# Mutating a minibinder against a sorbose-type IIB protein

The starting design is a helical minibinder of 69 residues that rests its first and fourth helices against a helix of its target, the PTS system sorbose subfamily IIB component from the Terrabacteria group.

Target sequence: MVKLMRIDERLIHGQVAFAWTNSLSADCILVVNDAVAKDKLRATSLKLAAPAEVKFVVKSVSDAITALNGHKTDKYKLFILVDNTKDALALVSAVEEVNHVNLGNMKVKEGTKVLTNSIAVTEDDINNIKEMVAKGAEVECRAVPTDKKVMAETFV

Starting design: SMSRSRRRKLRELMAVLREENPELYRLFAMIEKANGSFSGLTDDEMRRLGRYAEQLPDVFFAFFELLRA

Here is the predicted structure of the unmutated complex.
Amino acid sequence: MVKLMRIDERLIHGQVAFAWTNSLSADCILVVNDAVAKDKLRATSLKLAAPAEVKFVVKSVSDAITALNGHKTDKYKLFILVDNTKDALALVSAVEEVNHVNLGNMKVKEGTKVLTNSIAVTEDDINNIKEMVAKGAEVECRAVPTDKKVMAETFV
Amino acid sequence: SMSRSRRRKLRELMAVLREENPELYRLFAMIEKANGSFSGLTDDEMRRLGRYAEQLPDVFFAFFELLRA
Repeated sequence: MVKLMRIDERLIHGQVAFAWTNSLSADCILVVNDAVAKDKLRATSLKLAAPAEVKFVVKSVSDAITALNGHKTDKYKLFILVDNTKDALALVSAVEEVNHVNLGNMKVKEGTKVLTNSIAVTEDDINNIKEMVAKGAEVECRAVPTDKKVMAETFV
Repeated sequence: SMSRSRRRKLRELMAVLREENPELYRLFAMIEKANGSFSGLTDDEMRRLGRYAEQLPDVFFAFFELLRA
């Protein structure tokens, strides 16, 4: 069962990953990222930063879609991590079970609009968020699980 | 203990690093031997380390997190 998909540009960092894993009662973390899936050093670094008691898996976007639609993950309380809105939209579009999206950590950079303390978005991000909402996904803003949930559609 | 677990994880990271990026492996090994000090690195090694930190931030965070513990 997919518990939540979080967009976090750092993927796994510090106590934030532990807090979300505990809040969701997750027993598996799935990192979906094409670059990380091909990079043994980055994949190992993320695995070592993840909670020790939780299964950790890295997949490309296409392999993640195949695994999710093939029901290979049904037995897990799955916490999904992506680092961008394009990959998030790809998962929402292809996998009906991926329908709760958390905007968690998206850095300020040139051309971004600040939505919250931890979330800045480009025009492409805004378009991807709108499309996820149009496909029926709940897209919400929280840095940590104890924050008040604010729906992203109120800003875009 | 948590200390042994963190040392085991650090050895795992360093083994992968030796295979995937031998230059960064050598720089990290010098830092590890010096208990996190950069004092043994030349100015050129410091510049190369800085470029790696820009390119591989997750690797750097993992290394220093495991070393610090």

On binder helix 1, Val16, Leu17 and Glu20 gather around target Leu41, Lys9 lies against target Leu48, and Glu12 forms a salt bridge with target Lys47. On helix 4, Asp58 pairs with target Arg42, Val59 meets target Leu41, and Ala62 sits on target Ser45.

All structures and outcomes here are computed, not measured. Each variant is built on and compared with the parent sequence, the best design so far. Residues belong to the binder unless marked as the target's.

## The two contact helices

What do Lys9→Val and Phe61→Asp do to the starting design?

Prediction: The pair is strongly deleterious, and the model cannot place the binder with confidence. In the parent, Lys9 rests on target Leu48 and Phe61 grazes target Arg10. Shortening both side chains may remove useful surface, though their effects cannot be separated.

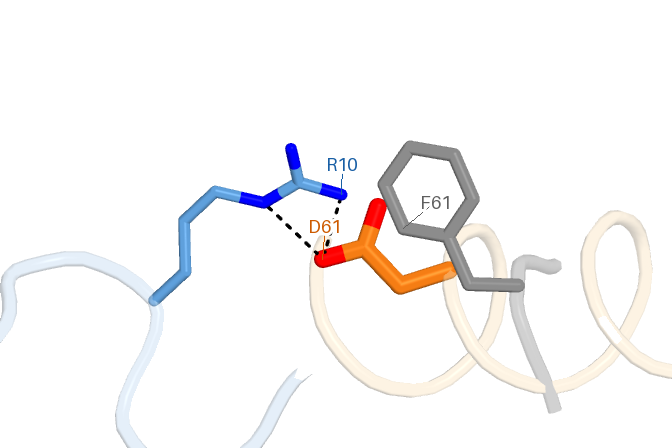
Phe61→Asp beside target Arg10, with the old side chain gray, the new one orange and the target blue. The close-ups each come from a single predicted structure, whose polar contacts are dashed; only those that persist from model to model count as bonds in the text.

How does the design fare with Glu20→Met and Ala62→Phe?

Prediction: This variant is predicted to be beneficial and becomes the parent sequence. Met20 keeps the contact with target Leu41 and adds target Lys40. Where Ala62 meets target Ser45, Phe62 reaches target Leu48 and Ala49. Leu56 and Phe61 also settle onto target Leu41 and Arg10, respectively. Covering more nonpolar surface plausibly outweighs the loss of the Glu12 salt bridge.

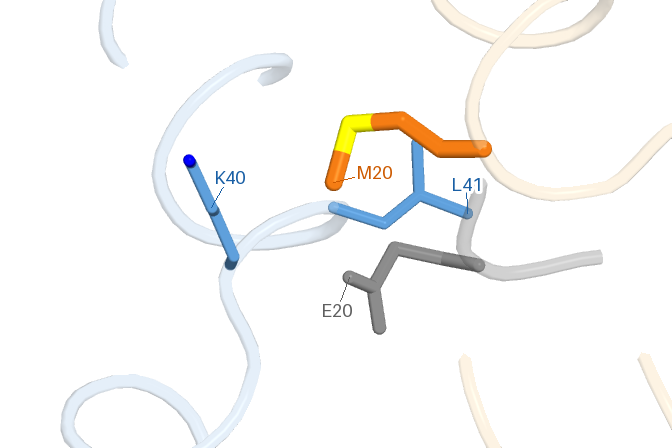
Glu20→Met beside target Lys40 and Leu41.

What follows from Leu13→Asp with Met20→Trp?

Prediction: The effect is strongly deleterious, and no reliable complex emerges. Leu13 lies at the fringe of target Ser45 and Leu48, where a carboxylate might lose water without gaining a partner. Tryptophan may also be too bulky for the space that flexible Met20 occupies against target Lys40 and Leu41.

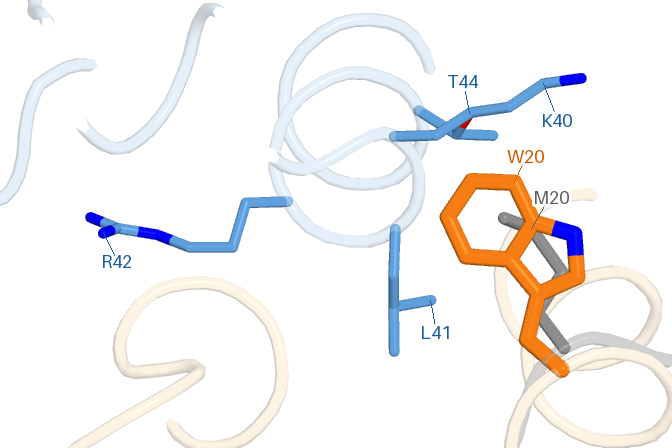
Met20→Trp, overlaid on the parent's pose, near target Lys40, Leu41, Arg42 and Thr44.

## Helix 4 and the target loops

Suppose the mutations are Phe61→Arg and Glu65→Arg. What happens?

Prediction: They are strongly deleterious together, leaving the binder's position uncertain. The parent lays Phe61 against target Arg10 and hydrogen-bonds Glu65 to the backbone of target Gly14. Arginine cannot accept a hydrogen bond as glutamate does, and the added positive charge probably repels target Arg10.

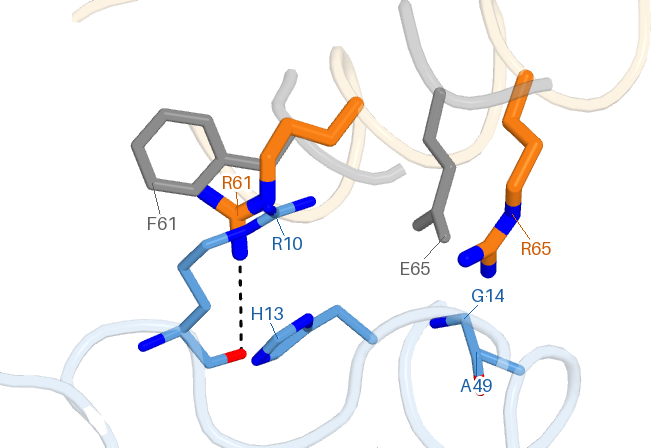
Phe61→Arg and Glu65→Arg near target Arg10, His13, Gly14 and Ala49.

What is the effect of Val59→Leu with Glu65→Gln?

Prediction: A strongly deleterious result is expected, with no dependable binding arrangement. Val59 fits against target Leu41 and Arg42, and the longer leucine may push the helices apart. Gln65 removes the charge from the side chain that bonds to target Gly14. Either mutation could be responsible.

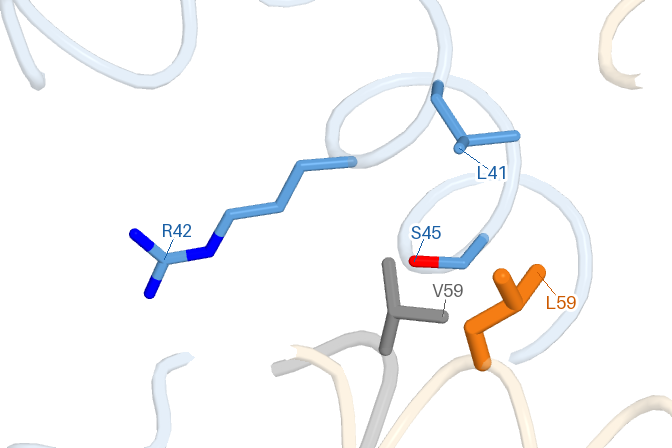
Val59→Leu beside target Leu41, Arg42 and Ser45.

How do Asp58→Glu and Glu65→Ser compare with the parent sequence?

Prediction: The variant is deleterious. Glu58 retains the salt bridge to target Arg42 and the contact with target Leu46, and its backbone hydrogen-bonds to target Ser45. However, neither it nor Val59 still packs against target Arg42, and Ser65 falls short of target Gly14. The longer acid may preserve the charge pair while loosening the fit around it.

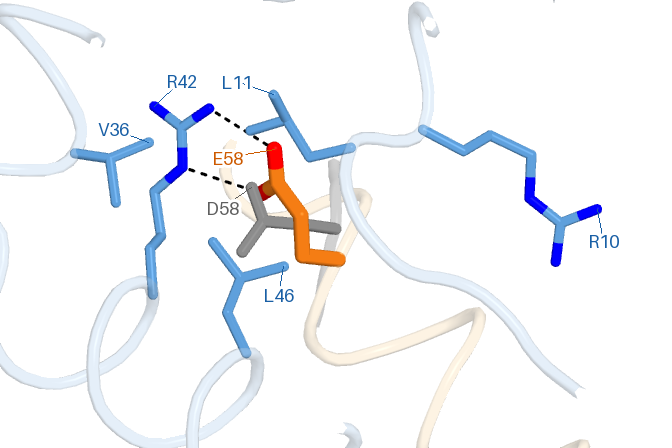
Asp58→Glu among target Arg10, Leu11, Val36, Arg42 and Leu46.

Where do Pro57→Asp and Phe61→Gln lead?

Prediction: These mutations are predicted to be deleterious. Pro57 leans on target Arg42, whereas Asp57 only brushes target Lys107. Gln61 still lies against target Arg10. Meanwhile Met20 and Leu56 leave target Leu41 and Asp58 leaves target Leu46, suggesting a disturbance that spreads across the interface.

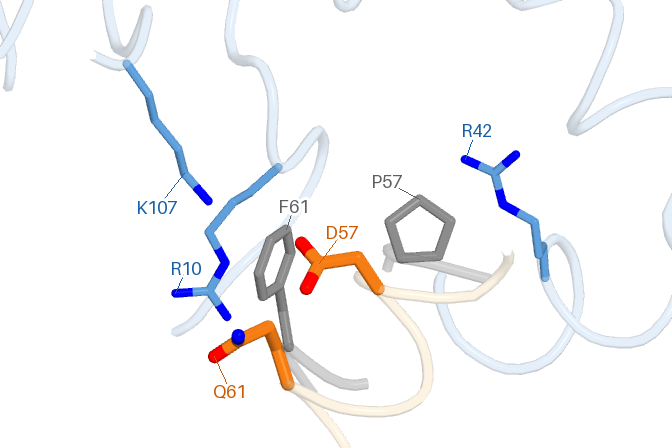
Pro57→Asp and Phe61→Gln with target Arg10, Arg42 and Lys107.

## The patch at target Leu48 and Ala49

What comes of Asn21→Met with Phe62→Thr?

Prediction: The combination is strongly deleterious, and the model finds no convincing placement. Loop residue Asn21 hardly reaches target Leu41, while Phe62 covers target Leu48 and Ala49. Small, polar threonine is unlikely to span that patch, making it the likelier cause, although it is not tested alone.

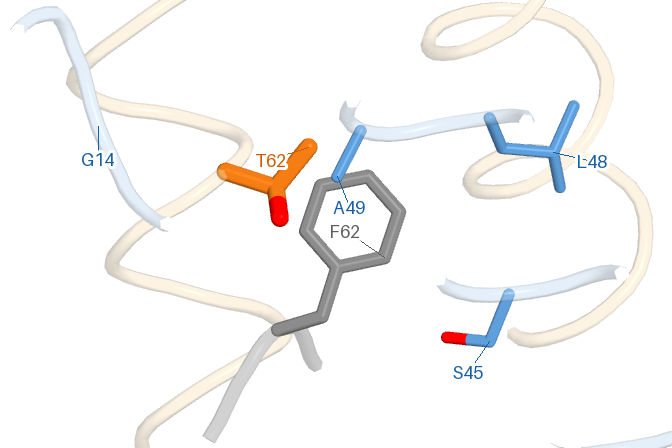
Phe62→Thr, overlaid on the parent's pose, near target Gly14, Ser45, Leu48 and Ala49.

What if Phe62→Ala accompanies Glu65→Arg?

Prediction: The outcome is deleterious, and the binder shifts. Position 62 gives up target Leu48 and Ala49 for target Ser45. Arg65 leaves target Gly14, lies against target Phe18 and Ala49, and hydrogen-bonds to the latter's backbone. These new contacts apparently fail to replace what the ring and the acid provide.

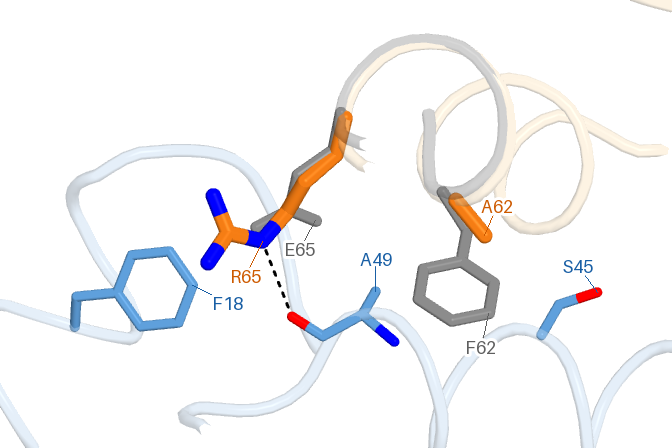
Phe62→Ala and Glu65→Arg near target Phe18, Ser45 and Ala49, with the parent overlaid on the new pose.

## Target Leu41 and the interface margins

How does the design respond to Leu17→Ala and Leu56→Met?

Prediction: The pair is predicted to be strongly beneficial, and both mutations enter the parent sequence. Ala17 still touches target Leu41, while Met56 releases that residue and stays on target Arg42. Lys9, Leu13 and Val16 gain packing against target Leu48, Ser45 and Lys40, respectively, although Met20 leaves target Leu41. Less crowding around that leucine may let helix 1 seat more evenly.

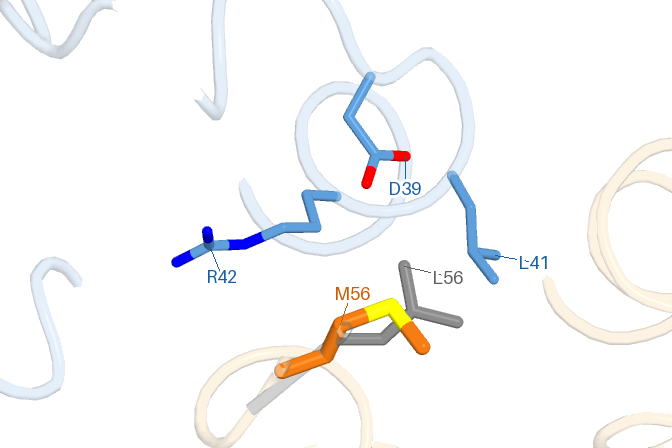
Leu56→Met beside target Asp39, Leu41 and Arg42.

What is expected of Ser37→Gly with Glu65→Ser?

Prediction: This variant is essentially neutral and is not carried forward. Loop position 37 makes no lasting target contact with either residue. In this parent Glu65 only skims target Gly14, so there is probably little to lose when Ser65 lets go.

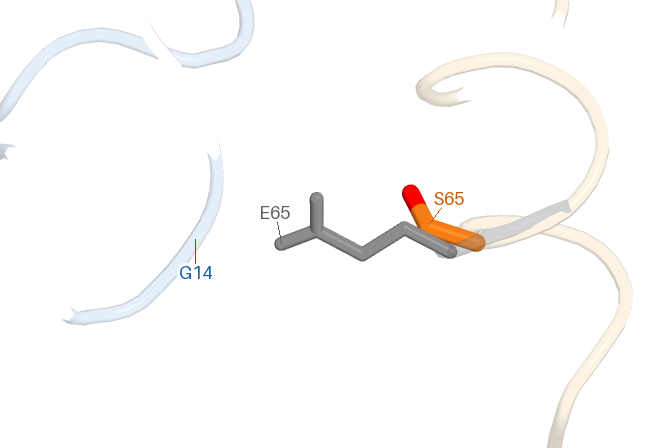
Glu65→Ser near target Gly14.

How do Ser5→Glu and Phe60→Val affect the design?

Prediction: They are beneficial together and join the parent sequence. Neither position holds a steady target contact before or after, so direct contacts do not explain the gain. Glu65 does acquire a salt bridge to target Arg10, perhaps through a small adjustment of helix 4.

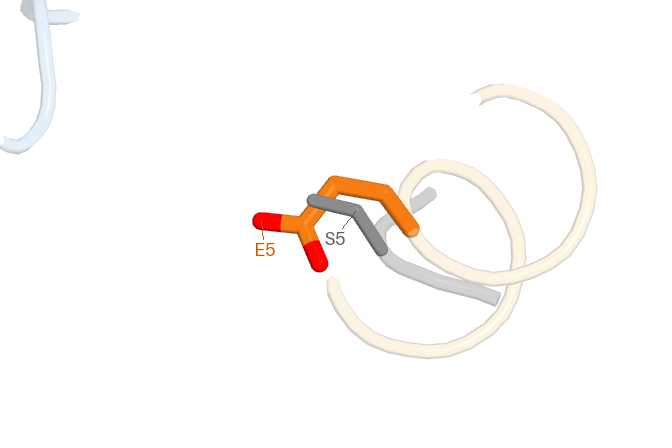
Ser5→Glu, with no target residue close enough to draw.

## The target helix and target Arg10

What results from Val16→Ile and Phe61→Glu?

Prediction: The net effect is about neutral, and the parent sequence stands. Like valine, Ile16 touches target Lys40, Leu41 and Thr44. Glu61 stays against target Arg10 and forms salt bridges with it and target Lys107. Losses elsewhere may offset this: Ala17 leaves target Leu41, Val59 leaves target Ser45, and Glu19 loses a salt bridge to target Lys40.

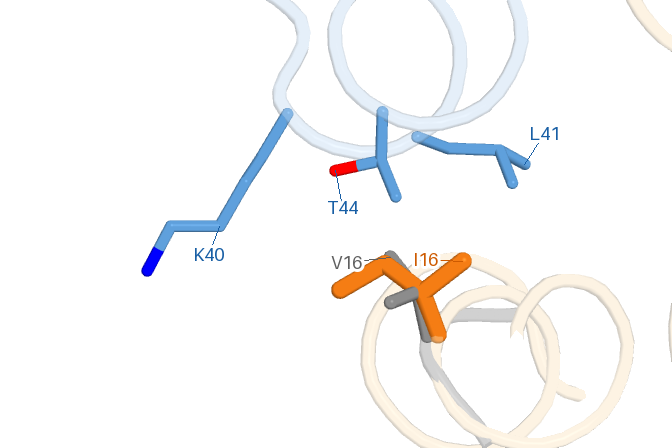
Val16→Ile beside target Lys40, Leu41 and Thr44.

How does Leu13→Asp play out alongside Phe61→Leu?

Prediction: This pairing is predicted to be strongly deleterious, with no trustworthy docked structure. In the parent, Leu13 rests on target Ser45 and Phe61 on target Arg10. Both variants containing Asp13 lose a defined placement, which suggests that charge is poorly tolerated there, though Leu61 may contribute.

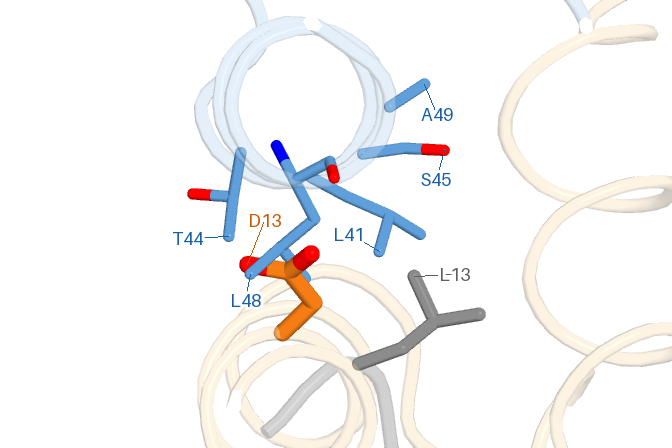
Leu13→Asp, overlaid on the parent's pose, near target Leu41, Thr44, Ser45, Leu48 and Ala49.

What do Leu24→Tyr and Phe61→Val bring?

Prediction: Their joint effect is strongly deleterious. On helix 2, Tyr24 turns a glancing contact with target Leu41 into real packing. Val61, however, scarcely reaches target Arg10, and Asp58 loses its backbone hydrogen bond to target Ser45 and its contact with target Leu46. Valine may be too short, or tyrosine may bring back crowding around target Leu41.

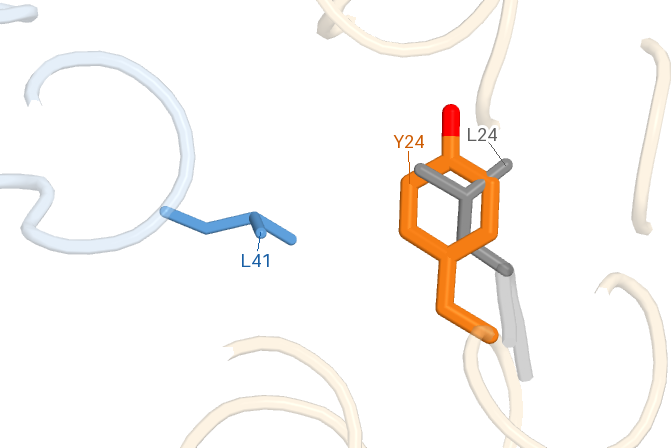
Leu24→Tyr beside target Leu41.

What happens with Asp58→Gln and Val59→Phe?

Prediction: The variant is strongly deleterious and cannot be positioned reliably. In the parent, Asp58 engages target Arg42, Ser45 and Leu46, while Val59 nestles among target Leu41, Arg42 and Ser45. Glutamine cannot form the salt bridge, and phenylalanine probably overfills the valine's space, as leucine may also do.

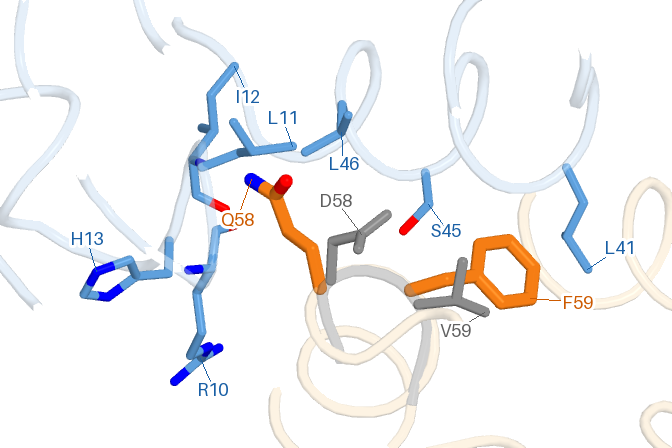
Asp58→Gln and Val59→Phe, overlaid on the parent's pose, near target residues including Arg10, Leu41, Ser45 and Leu46.

## The whole interface

The best design carries Ser5→Glu, Leu17→Ala, Glu20→Met, Leu56→Met, Phe60→Val and Ala62→Phe. It is predicted to be far better than the start, with a confidently modelled interface.

Final design: SMSRERRRKLRELMAVAREMNPELYRLFAMIEKANGSFSGLTDDEMRRLGRYAEQMPDVVFFFFELLRA

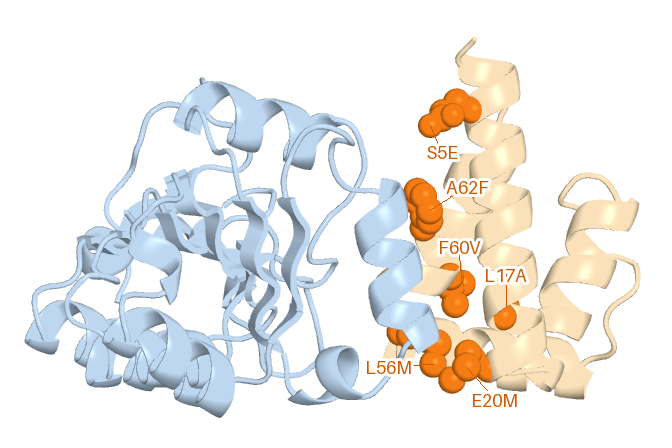
The final complex, with the target pale blue, the binder pale orange and the mutated side chains as orange spheres.

The predictions favor closely fitted nonpolar side chains along the target helix from Lys40 to Ala49: leucine at binder position 13, valine or isoleucine at 16, valine at 59 and an aromatic ring at 62, supported by Ala17, Met20 and Met56. Charged residues frame this surface, with Glu19, Asp58 and Glu65 meeting target Lys40, Arg42 and Arg10, respectively, and Lys9 bonding to the backbone of target Leu48. Against target Arg10, position 61 appears to accept phenylalanine or glutamate.

Because the mutations come in pairs, rules for single positions remain inferences. The predictions argue against aspartate at 13, extra bulk around target Leu41 (especially at 59), replacing Asp58, short side chains at 61 or 62, and positive charge facing target Arg10.